Student: An arginine on the target, a peptidase S24/S26A/S26B/S26C domain-containing protein from Epsilonproteobacteria, touches both chains of this antibody Fv.

Target: MDFEKIIEKIKDIISNEIGDRKVLNKDVANALNLTPENLSILKKRNKIPFKEIAFFCAKRKISINWLLFDQTIDSIADETEKFSQIRYFKDINASAGGGAINFDENYEILYIDKKIIDKNLDAINVIGDSMEPTLKDGNIIFIDRNDKNIINGGIFVISTNAGVFVKRLNLKSNGEIEIISDNSIYPKERVKPEEINVIGKVVGKLEI

Starting Fv, numbered sequentially along each chain: VH: QITLKESGPTLVKPTQTLTLTCTVSGFSVTVYNIHWIRQPPGKALEWLGVIYANGKTSYNAAFMSRLTITKDNSKNQVVLTMNNMDPVDTATYYCARSEPFISYFDYWGQGTLVTVSS VL: DIQMTQSPSSLSASVGDRVTITCKASQDISILLAWYQQKPGKAPKLLIYDAKIRDTGVPDRFSGSGYGTDFTFTISSLQPEDIATYFCQQYLSSPLTFGQGTKLEIK

Backbone model:
Amino acid sequence: MDFEKIIEKIKDIISNEIGDRKVLNKDVANALNLTPENLSILKKRNKIPFKEIAFFCAKRKISINWLLFDQTIDSIADETEKFSQIRYFKDINASAGGGAINFDENYEILYIDKKIIDKNLDAINVIGDSMEPTLKDGNIIFIDRNDKNIINGGIFVISTNAGVFVKRLNLKSNGEIEIISDNSIYPKERVKPEEINVIGKVVGKLEI
Amino acid sequence: QITLKESGPTLVKPTQTLTLTCTVSGFSVTVYNIHWIRQPPGKALEWLGVIYANGKTSYNAAFMSRLTITKDNSKNQVVLTMNNMDPVDTATYYCARSEPFISYFDYWGQGTLVTVSS
Amino acid sequence: DIQMTQSPSSLSASVGDRVTITCKASQDISILLAWYQQKPGKAPKLLIYDAKIRDTGVPDRFSGSGYGTDFTFTISSLQPEDIATYFCQQYLSSPLTFGQGTKLEIK
């Protein structure tokens, strides 16, 4: 796979955004959220920044399969029938706790091929090691906000007085909720249902 | 049971400051966001602003020069302060809650009518 | 600011009728739209969020659809207790904005 060819396709895509001037390598770097220096190094080494390309495509409703492999999308139905919409809260971190959860206006809409994700979901970053090995620091987790029923052993995003956390939950027979960190060095906790808000179920992750 | 209740004066003179208190029960203002929304008689609802669980605020630009939202976590209360009231500010004032990451309102208070007149 | 325009402004229908209300956004708001019911003298009640998802306890006769700029709220078989004003709300961006409402009456 030739990164130079991918860069030329990216230039063609963003030329419609920039208008009349020639698309420069620095414009490509900016569109991929890279420095011009890092782009130059990746280009020389033929090292494809797959994460950055995936986000570039998702923000623009472009098939990554077309960009990387020249696979034609059978077009047709409108865009809304081909793509799921993901609200990505890039400034919100699930494991850190402590209050960042209130930036409702600070998200990007990502458009993901329904063949990959067939639901509209929310996405946030994992920080810390409390859910290792299941979830690692830097993972992006996908949350179904419409699935709030605690199924024992499921992984959920929850909100407490201390902030936003991603944890495994068990509903106990006495009505209490057991909060489990998959990293065994963290102790289990038990809380009453009124002490937490279940935001939604974790249904996937992105690990790069 | 989740409840929100607005309290404060129902009559305010022009130029005076309005202070309304939203008292909540069944949930914590440290976990949920509290919004203020008003409805002038016969008109659409107007969003005024929000205080988030962490205490950060966001205001509608149309009101932000005269609007302050504060809260007391220990009392589970949120306070709206609106300066320089005018007869056009006559409305029913609601507090409403939203979950984290959410900007629609699953529970509303009953509302309180505030009349601004001499 | 994102302007929300509802149609019609008022509507009169018979028990058992299918009722349709539309909401148009001044820009693409994806699916980020909620529908509320407000009975006279009462607080608004959330019915639908994310354009089509019913809130807990909301009867199946209420439904929503739409994406982008054009949204539809439907009552499949009108009941006497559905007399209310209905309005939409966008939550893509601040300020949060509401439609002007549709007053629904029974013939």

Tutor: That is Arg87. All structures and binding effects here are computed estimates, untested by experiment. Binder residues carry VH or VL; the others are the target's.

Student: VH Thr30 touches Asn161, and VH Pro100 meets Ile101, Arg145 and Ile199. Is VH Thr30Tyr/Pro100Ile an upgrade?

Tutor: Yes, a large predicted upgrade, and it becomes the running best. Both keep their packing partners, though the backbone hydrogen bond to Arg145 goes. The contacts don't explain the gain.

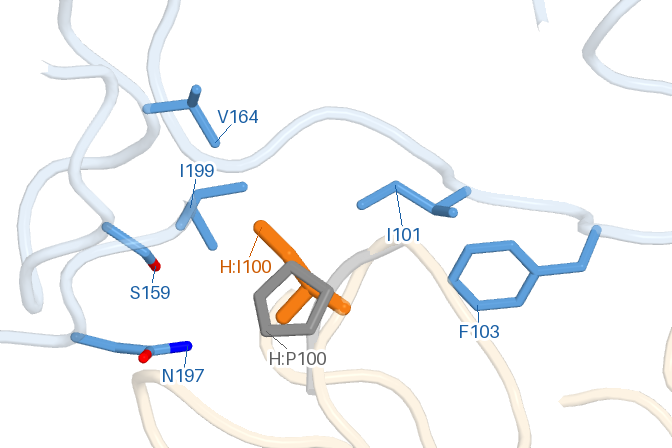
VH Pro100Ile near target Ile101 and Ile199, with the old side chain gray, the new orange and the target's residues blue. In every panel, a dashed line is a polar contact in that particular model; the text counts only contacts that most of the models share.

Student: VH Val31 lies against Ser159, VH Phe101 against Ile124 and Ile199, and VH Ile102 against Arg87 and Arg145. Would VH Val31Gly/Phe101Arg/Ile102Leu make the complex more or less stable?

Tutor: Far less stable, by prediction. No reliable pose emerges; a charge among hydrophobic residues may contribute.

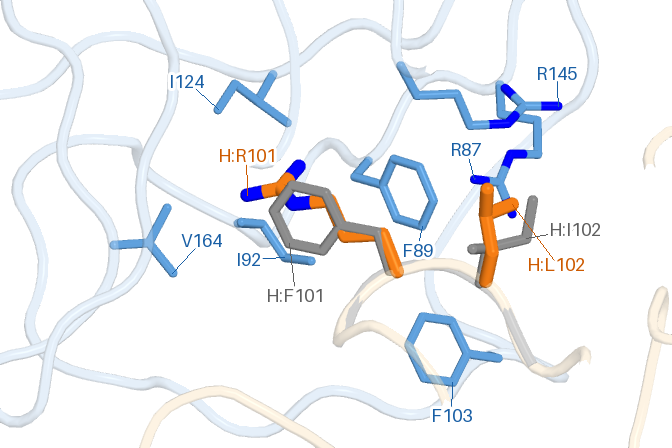
VH Phe101Arg/Ile102Leu, overlaid on the earlier pose, near target Arg87, Ile124 and Arg145.

Student: VH Tyr30 touches Asn161 and VH Tyr52 meets Ile101 and Phe103, while VH Asn54 and VH Ser103 only graze that loop. Gain or loss with VH Tyr30Asn/Tyr52Thr/Asn54Tyr/Ser103Tyr?

Tutor: No real predicted change, so it isn't kept. VH Tyr54 hydrogen-bonds to Ser159 and VH Tyr103 to the loop backbone, perhaps offsetting packing lost at VH 52.

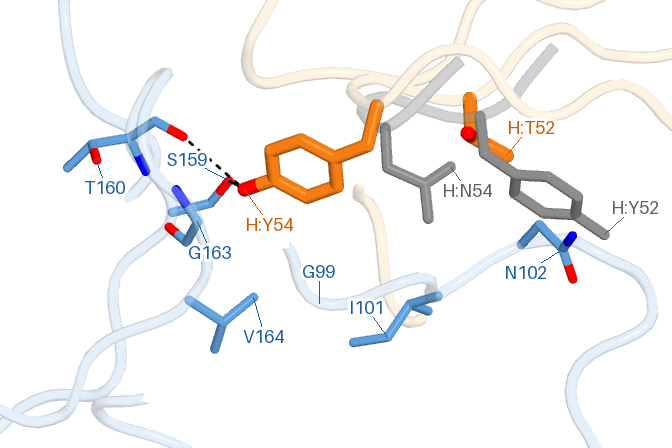
VH Tyr52Thr/Asn54Tyr near target Ile101, Ser159 and Gly163.

Student: VH Tyr30 and VH Phe101 sit as before; VL Leu92 touches Tyr107, and VL Ser94 touches Asp104. Does VH Tyr30Thr/Phe101Met with VL Leu92Lys/Ser94Lys weaken binding?

Tutor: No, it strengthens predicted binding and becomes the running best. VH Met101 nestles against Phe89, Phe103 and Ile199, VL Lys92 also reaches Ile109, and VL Lys94 forms salt bridges with Asp104 and Glu105. Charge pairing plausibly helps, though no change is isolated.

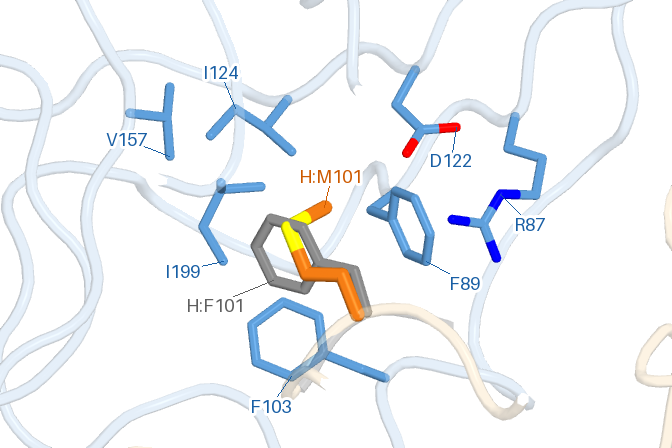
VH Phe101Met near target Phe89, Phe103 and Ile199.

Student: VH Thr30 meets Asn161, VH Ser103 hydrogen-bonds to Asp104, and VL Leu32 and VL Lys92 share Tyr107. Does VH Thr30Leu/Ser103Lys with VL Leu32His/Lys92Phe reduce the hold?

Tutor: Yes, the modelled hold is greatly reduced. VL His32 hydrogen-bonds to Tyr107, but the Asp104 bond and backbone bonds to Tyr107 and Arg87 disappear, probably costing more.

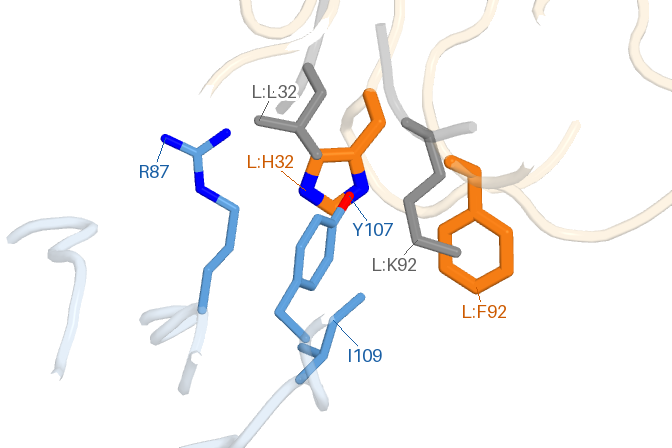
VL Leu32His/Lys92Phe near target Arg87, Tyr107 and Ile109.

Student: VH Ile102 and VL Leu32 both touch Arg87, and VH Ser103 bonds to Asp104. Does VH Ile102Val/Ser103Tyr with VL Leu32Phe retain less affinity?

Tutor: Yes, less predicted affinity. VL Phe32 adds Ile109, but VH Val102 leaves Arg87 and VH Tyr103 loses the Asp104 bond; either could matter.

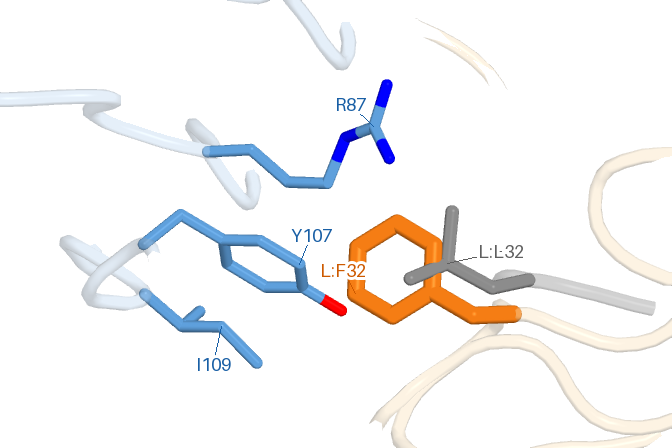
VL Leu32Phe near target Arg87, Tyr107 and Ile109.

Student: VH Ile102 contacts Arg87 and Arg145, and VL Ile31 rests on Asn120. Is VH Ile102Phe with VL Ile31Arg an upgrade?

Tutor: No, a large predicted downgrade. VL Arg31 pairs with Asp122 but approaches Arg87, suggesting repulsion. VH Phe102 still touches both target arginines and may crowd them.

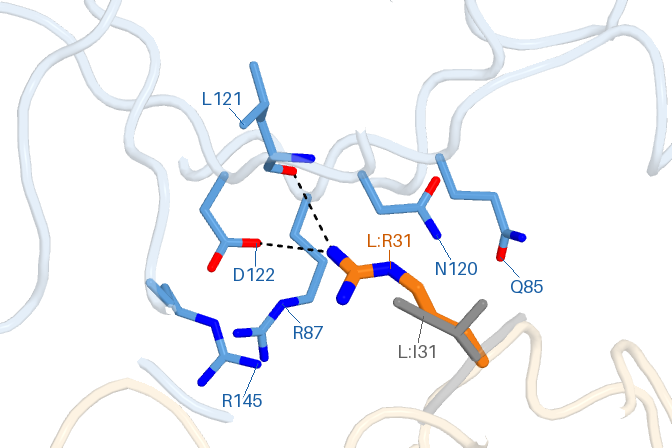
VL Ile31Arg near target Arg87, Asn120 and Asp122.

Student: VH Asn54 grazes Ala100, VH Glu99 pairs with Lys148, VH Ile102 meets both arginines, and VL Tyr49 hydrogen-bonds to Asn146. Is the complex more or less stable with VH Asn54Tyr/Glu99Val/Ile102Pro and VL Tyr49Leu?

Tutor: Far less stable in the prediction, with no trustworthy pose. Removing two polar partners may hurt, and proline could distort CDR-H3.

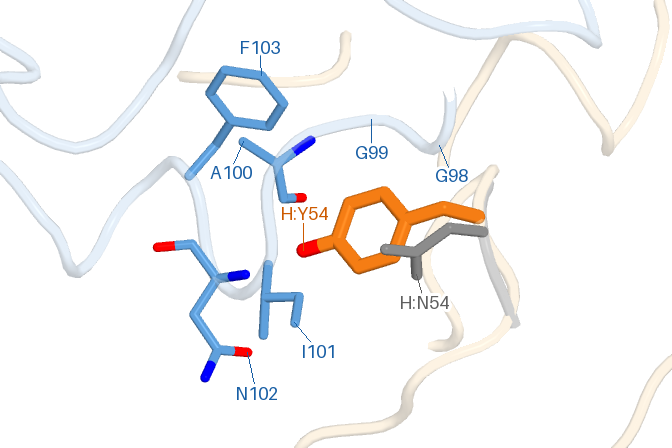
VH Asn54Tyr, overlaid on the earlier pose, near target Gly99, Ala100 and Ile101.

Student: VH Ile100 touches Phe103, Ser159 and Ile199, VH Ile102 the arginines, and VL Ile53 Asn146. Say we make VH Ile100Val/Ile102Ser with VL Ile53Val. Gain or loss?

Tutor: A predicted gain, and the new running best. VH Val100 keeps Phe103, VL Val53 keeps Asn146, and VH Ser102 hydrogen-bonds to Arg87. A small hydroxyl may suit that charged group better than a hydrocarbon, though the valines could contribute.

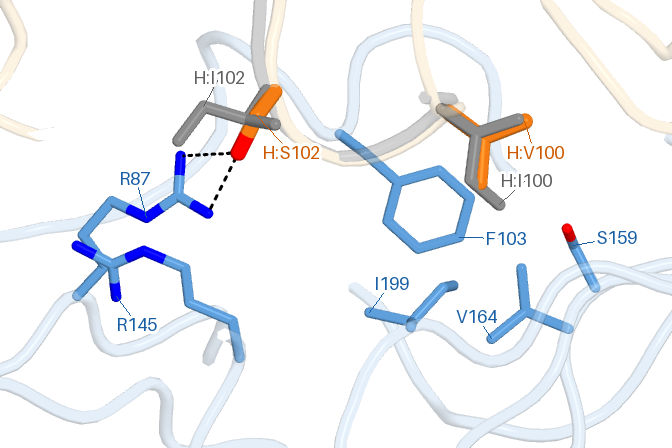
VH Ile100Val/Ile102Ser near target Arg87, Phe103 and Arg145.

Student: VH Ser28 brushes Glu194, and VH Tyr52 packs and hydrogen-bonds with Asn102. Does VH Ser28Thr/Tyr52Ile weaken binding?

Tutor: Yes, it is predicted to. VH Thr28 stays peripheral, while VH Ile52 hardly reaches Asn102 and lacks a hydroxyl, the likelier cause.

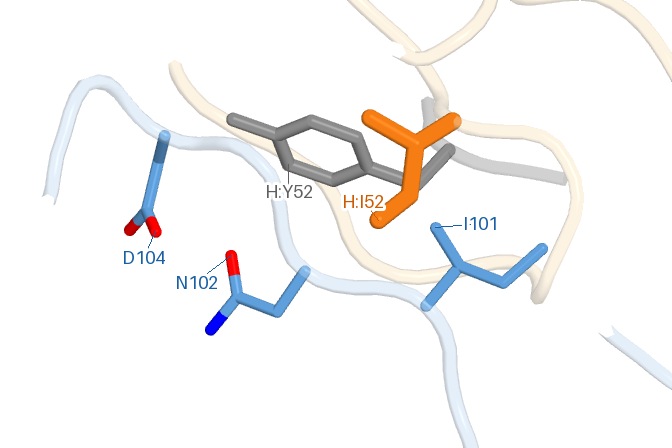
VH Tyr52Ile near target Ile101 and Asn102.

Student: VH Ser103 bonds to Asp104, VL Ile31 touches Asn120, VL Tyr49 now skims Asn146, and VL Asp50 pairs with Arg145. Does VH Ser103Ile with VL Ile31Leu/Tyr49Phe/Asp50Leu loosen the hold?

Tutor: Yes, the computed hold falls sharply. The pose is uncertain, but hydrocarbons would presumably leave Asp104 and Arg145 short of polar partners.

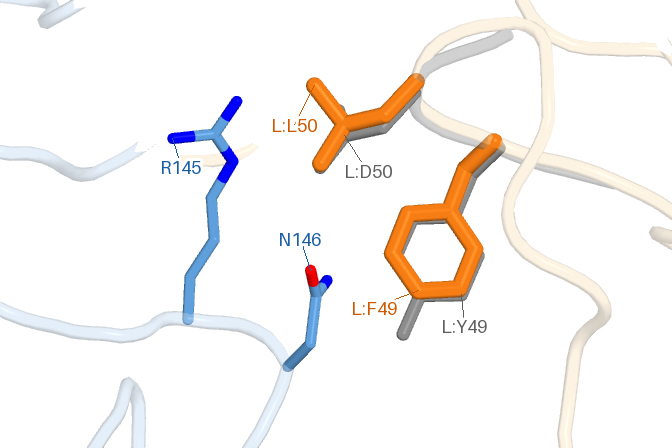
VL Tyr49Phe/Asp50Leu, overlaid on the earlier pose, near target Arg145 and Asn146.

Student: VH Thr30 touches Asn161, VH Asn54 bonds to the Ala100 backbone, and VL Asp28 grazes Tyr111. Does VH Thr30His/Asn54Gln with VL Asp28Leu retain less affinity?

Tutor: Yes, it is expected to retain less. VH His30 keeps Asn161, and VL Leu28 finds no steady partner. VH Gln54 loses the backbone bond and VH Glu99 its bond to Asn197, possibly explaining the drop.

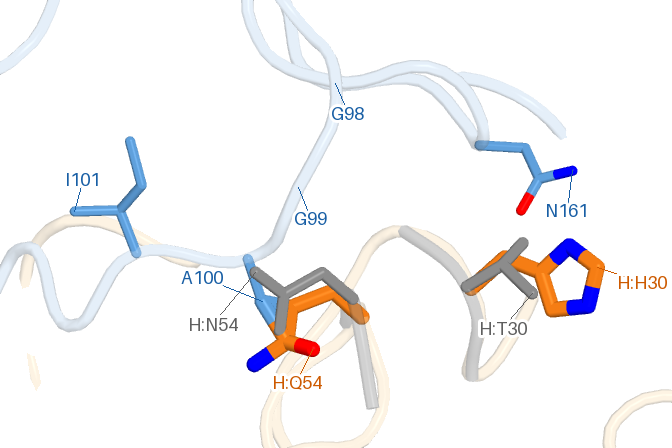
VH Thr30His/Asn54Gln near target Ala100 and Asn161.

Student: VH Val31 fits against Ser159, Thr160, Ile196 and Asn197, and VH Tyr52 holds Asn102. Is VH Val31Gly/Tyr52Arg an upgrade?

Tutor: No, a steep predicted downgrade. VH Arg52 pairs with Glu105, but VH Gly31 makes little contact, and bonds to Arg87 and Asp104 vanish elsewhere. Losing the valine's packing probably contributes.

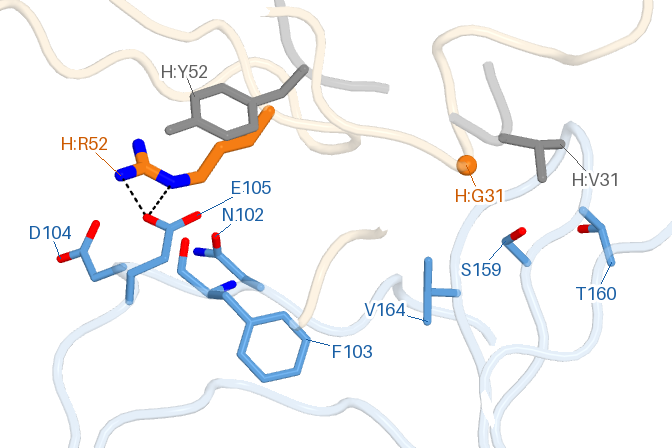
VH Val31Gly/Tyr52Arg near target Glu105, Ser159 and Thr160.

Student: VH Val31 sits as before, VH Met101 meets Phe89, Phe103 and Ile199, and VL Ser30 bonds to Gln85. Would VH Val31Ala/Met101Trp with VL Ser30Phe make the complex more or less stable?

Tutor: Much less stable, as modelled. With no dependable pose, I can only suggest that the rings are too bulky or the alanine too small.

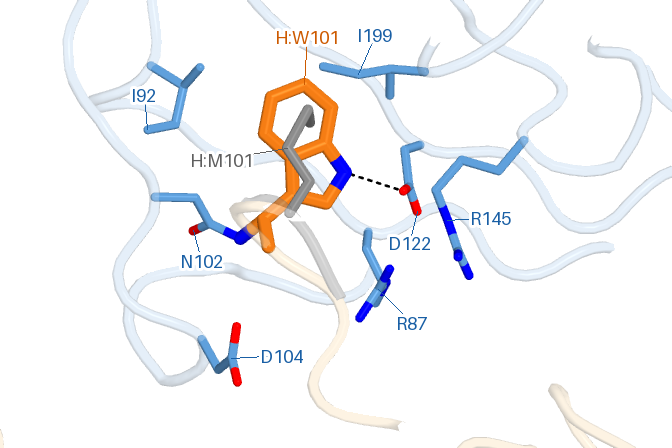
VH Met101Trp, overlaid on the earlier pose, near target Arg87, Ile92 and Ile199.

Student: Which variant is best overall?

Tutor: The one carrying VH Pro100Val/Phe101Met/Ile102Ser and VL Ile53Val/Leu92Lys/Ser94Lys, predicted to bind far better than the start: VH: QITLKESGPTLVKPTQTLTLTCTVSGFSVTVYNIHWIRQPPGKALEWLGVIYANGKTSYNAAFMSRLTITKDNSKNQVVLTMNNMDPVDTATYYCARSEVMSSYFDYWGQGTLVTVSS VL: DIQMTQSPSSLSASVGDRVTITCKASQDISILLAWYQQKPGKAPKLLIYDAKVRDTGVPDRFSGSGYGTDFTFTISSLQPEDIATYFCQQYKSKPLTFGQGTKLEIK

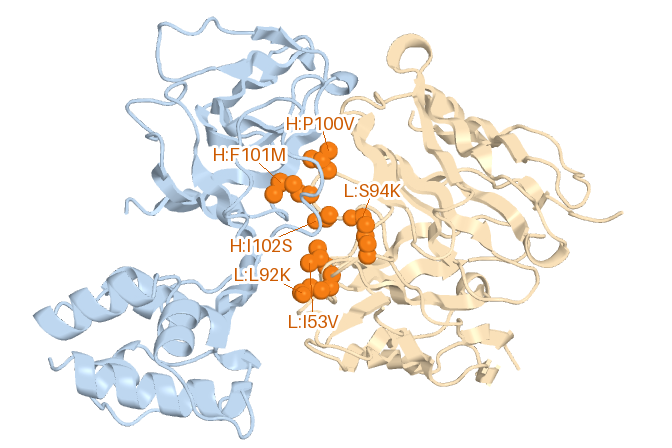
The whole final complex, target pale blue and binder pale orange, with side chains that differ from the start as orange spheres.

Student: What does this target want from a binder?

Tutor: The predictions favor moderate-sized hydrophobic side chains at the centre: VH Val100 and VH Met101 around Phe103, and VH Val31 beside Ser159. Around them, they favor hydrogen bonds from VH Ser102 to Arg87, VH Ser103 to Asp104, VH Tyr52 to Asn102, and the VL Lys92 backbone to Tyr107. Charges match too: VL Lys94 with Asp104 and Glu105, VL Asp50 with Arg145, and VH Glu99 with Lys148.

They disfavor shrinking VH 31, arginine or tryptophan at VH 101, positive charge beside Arg87, and hydrocarbons replacing polar partners. Since the changes come in groups, each single-position preference remains an inference.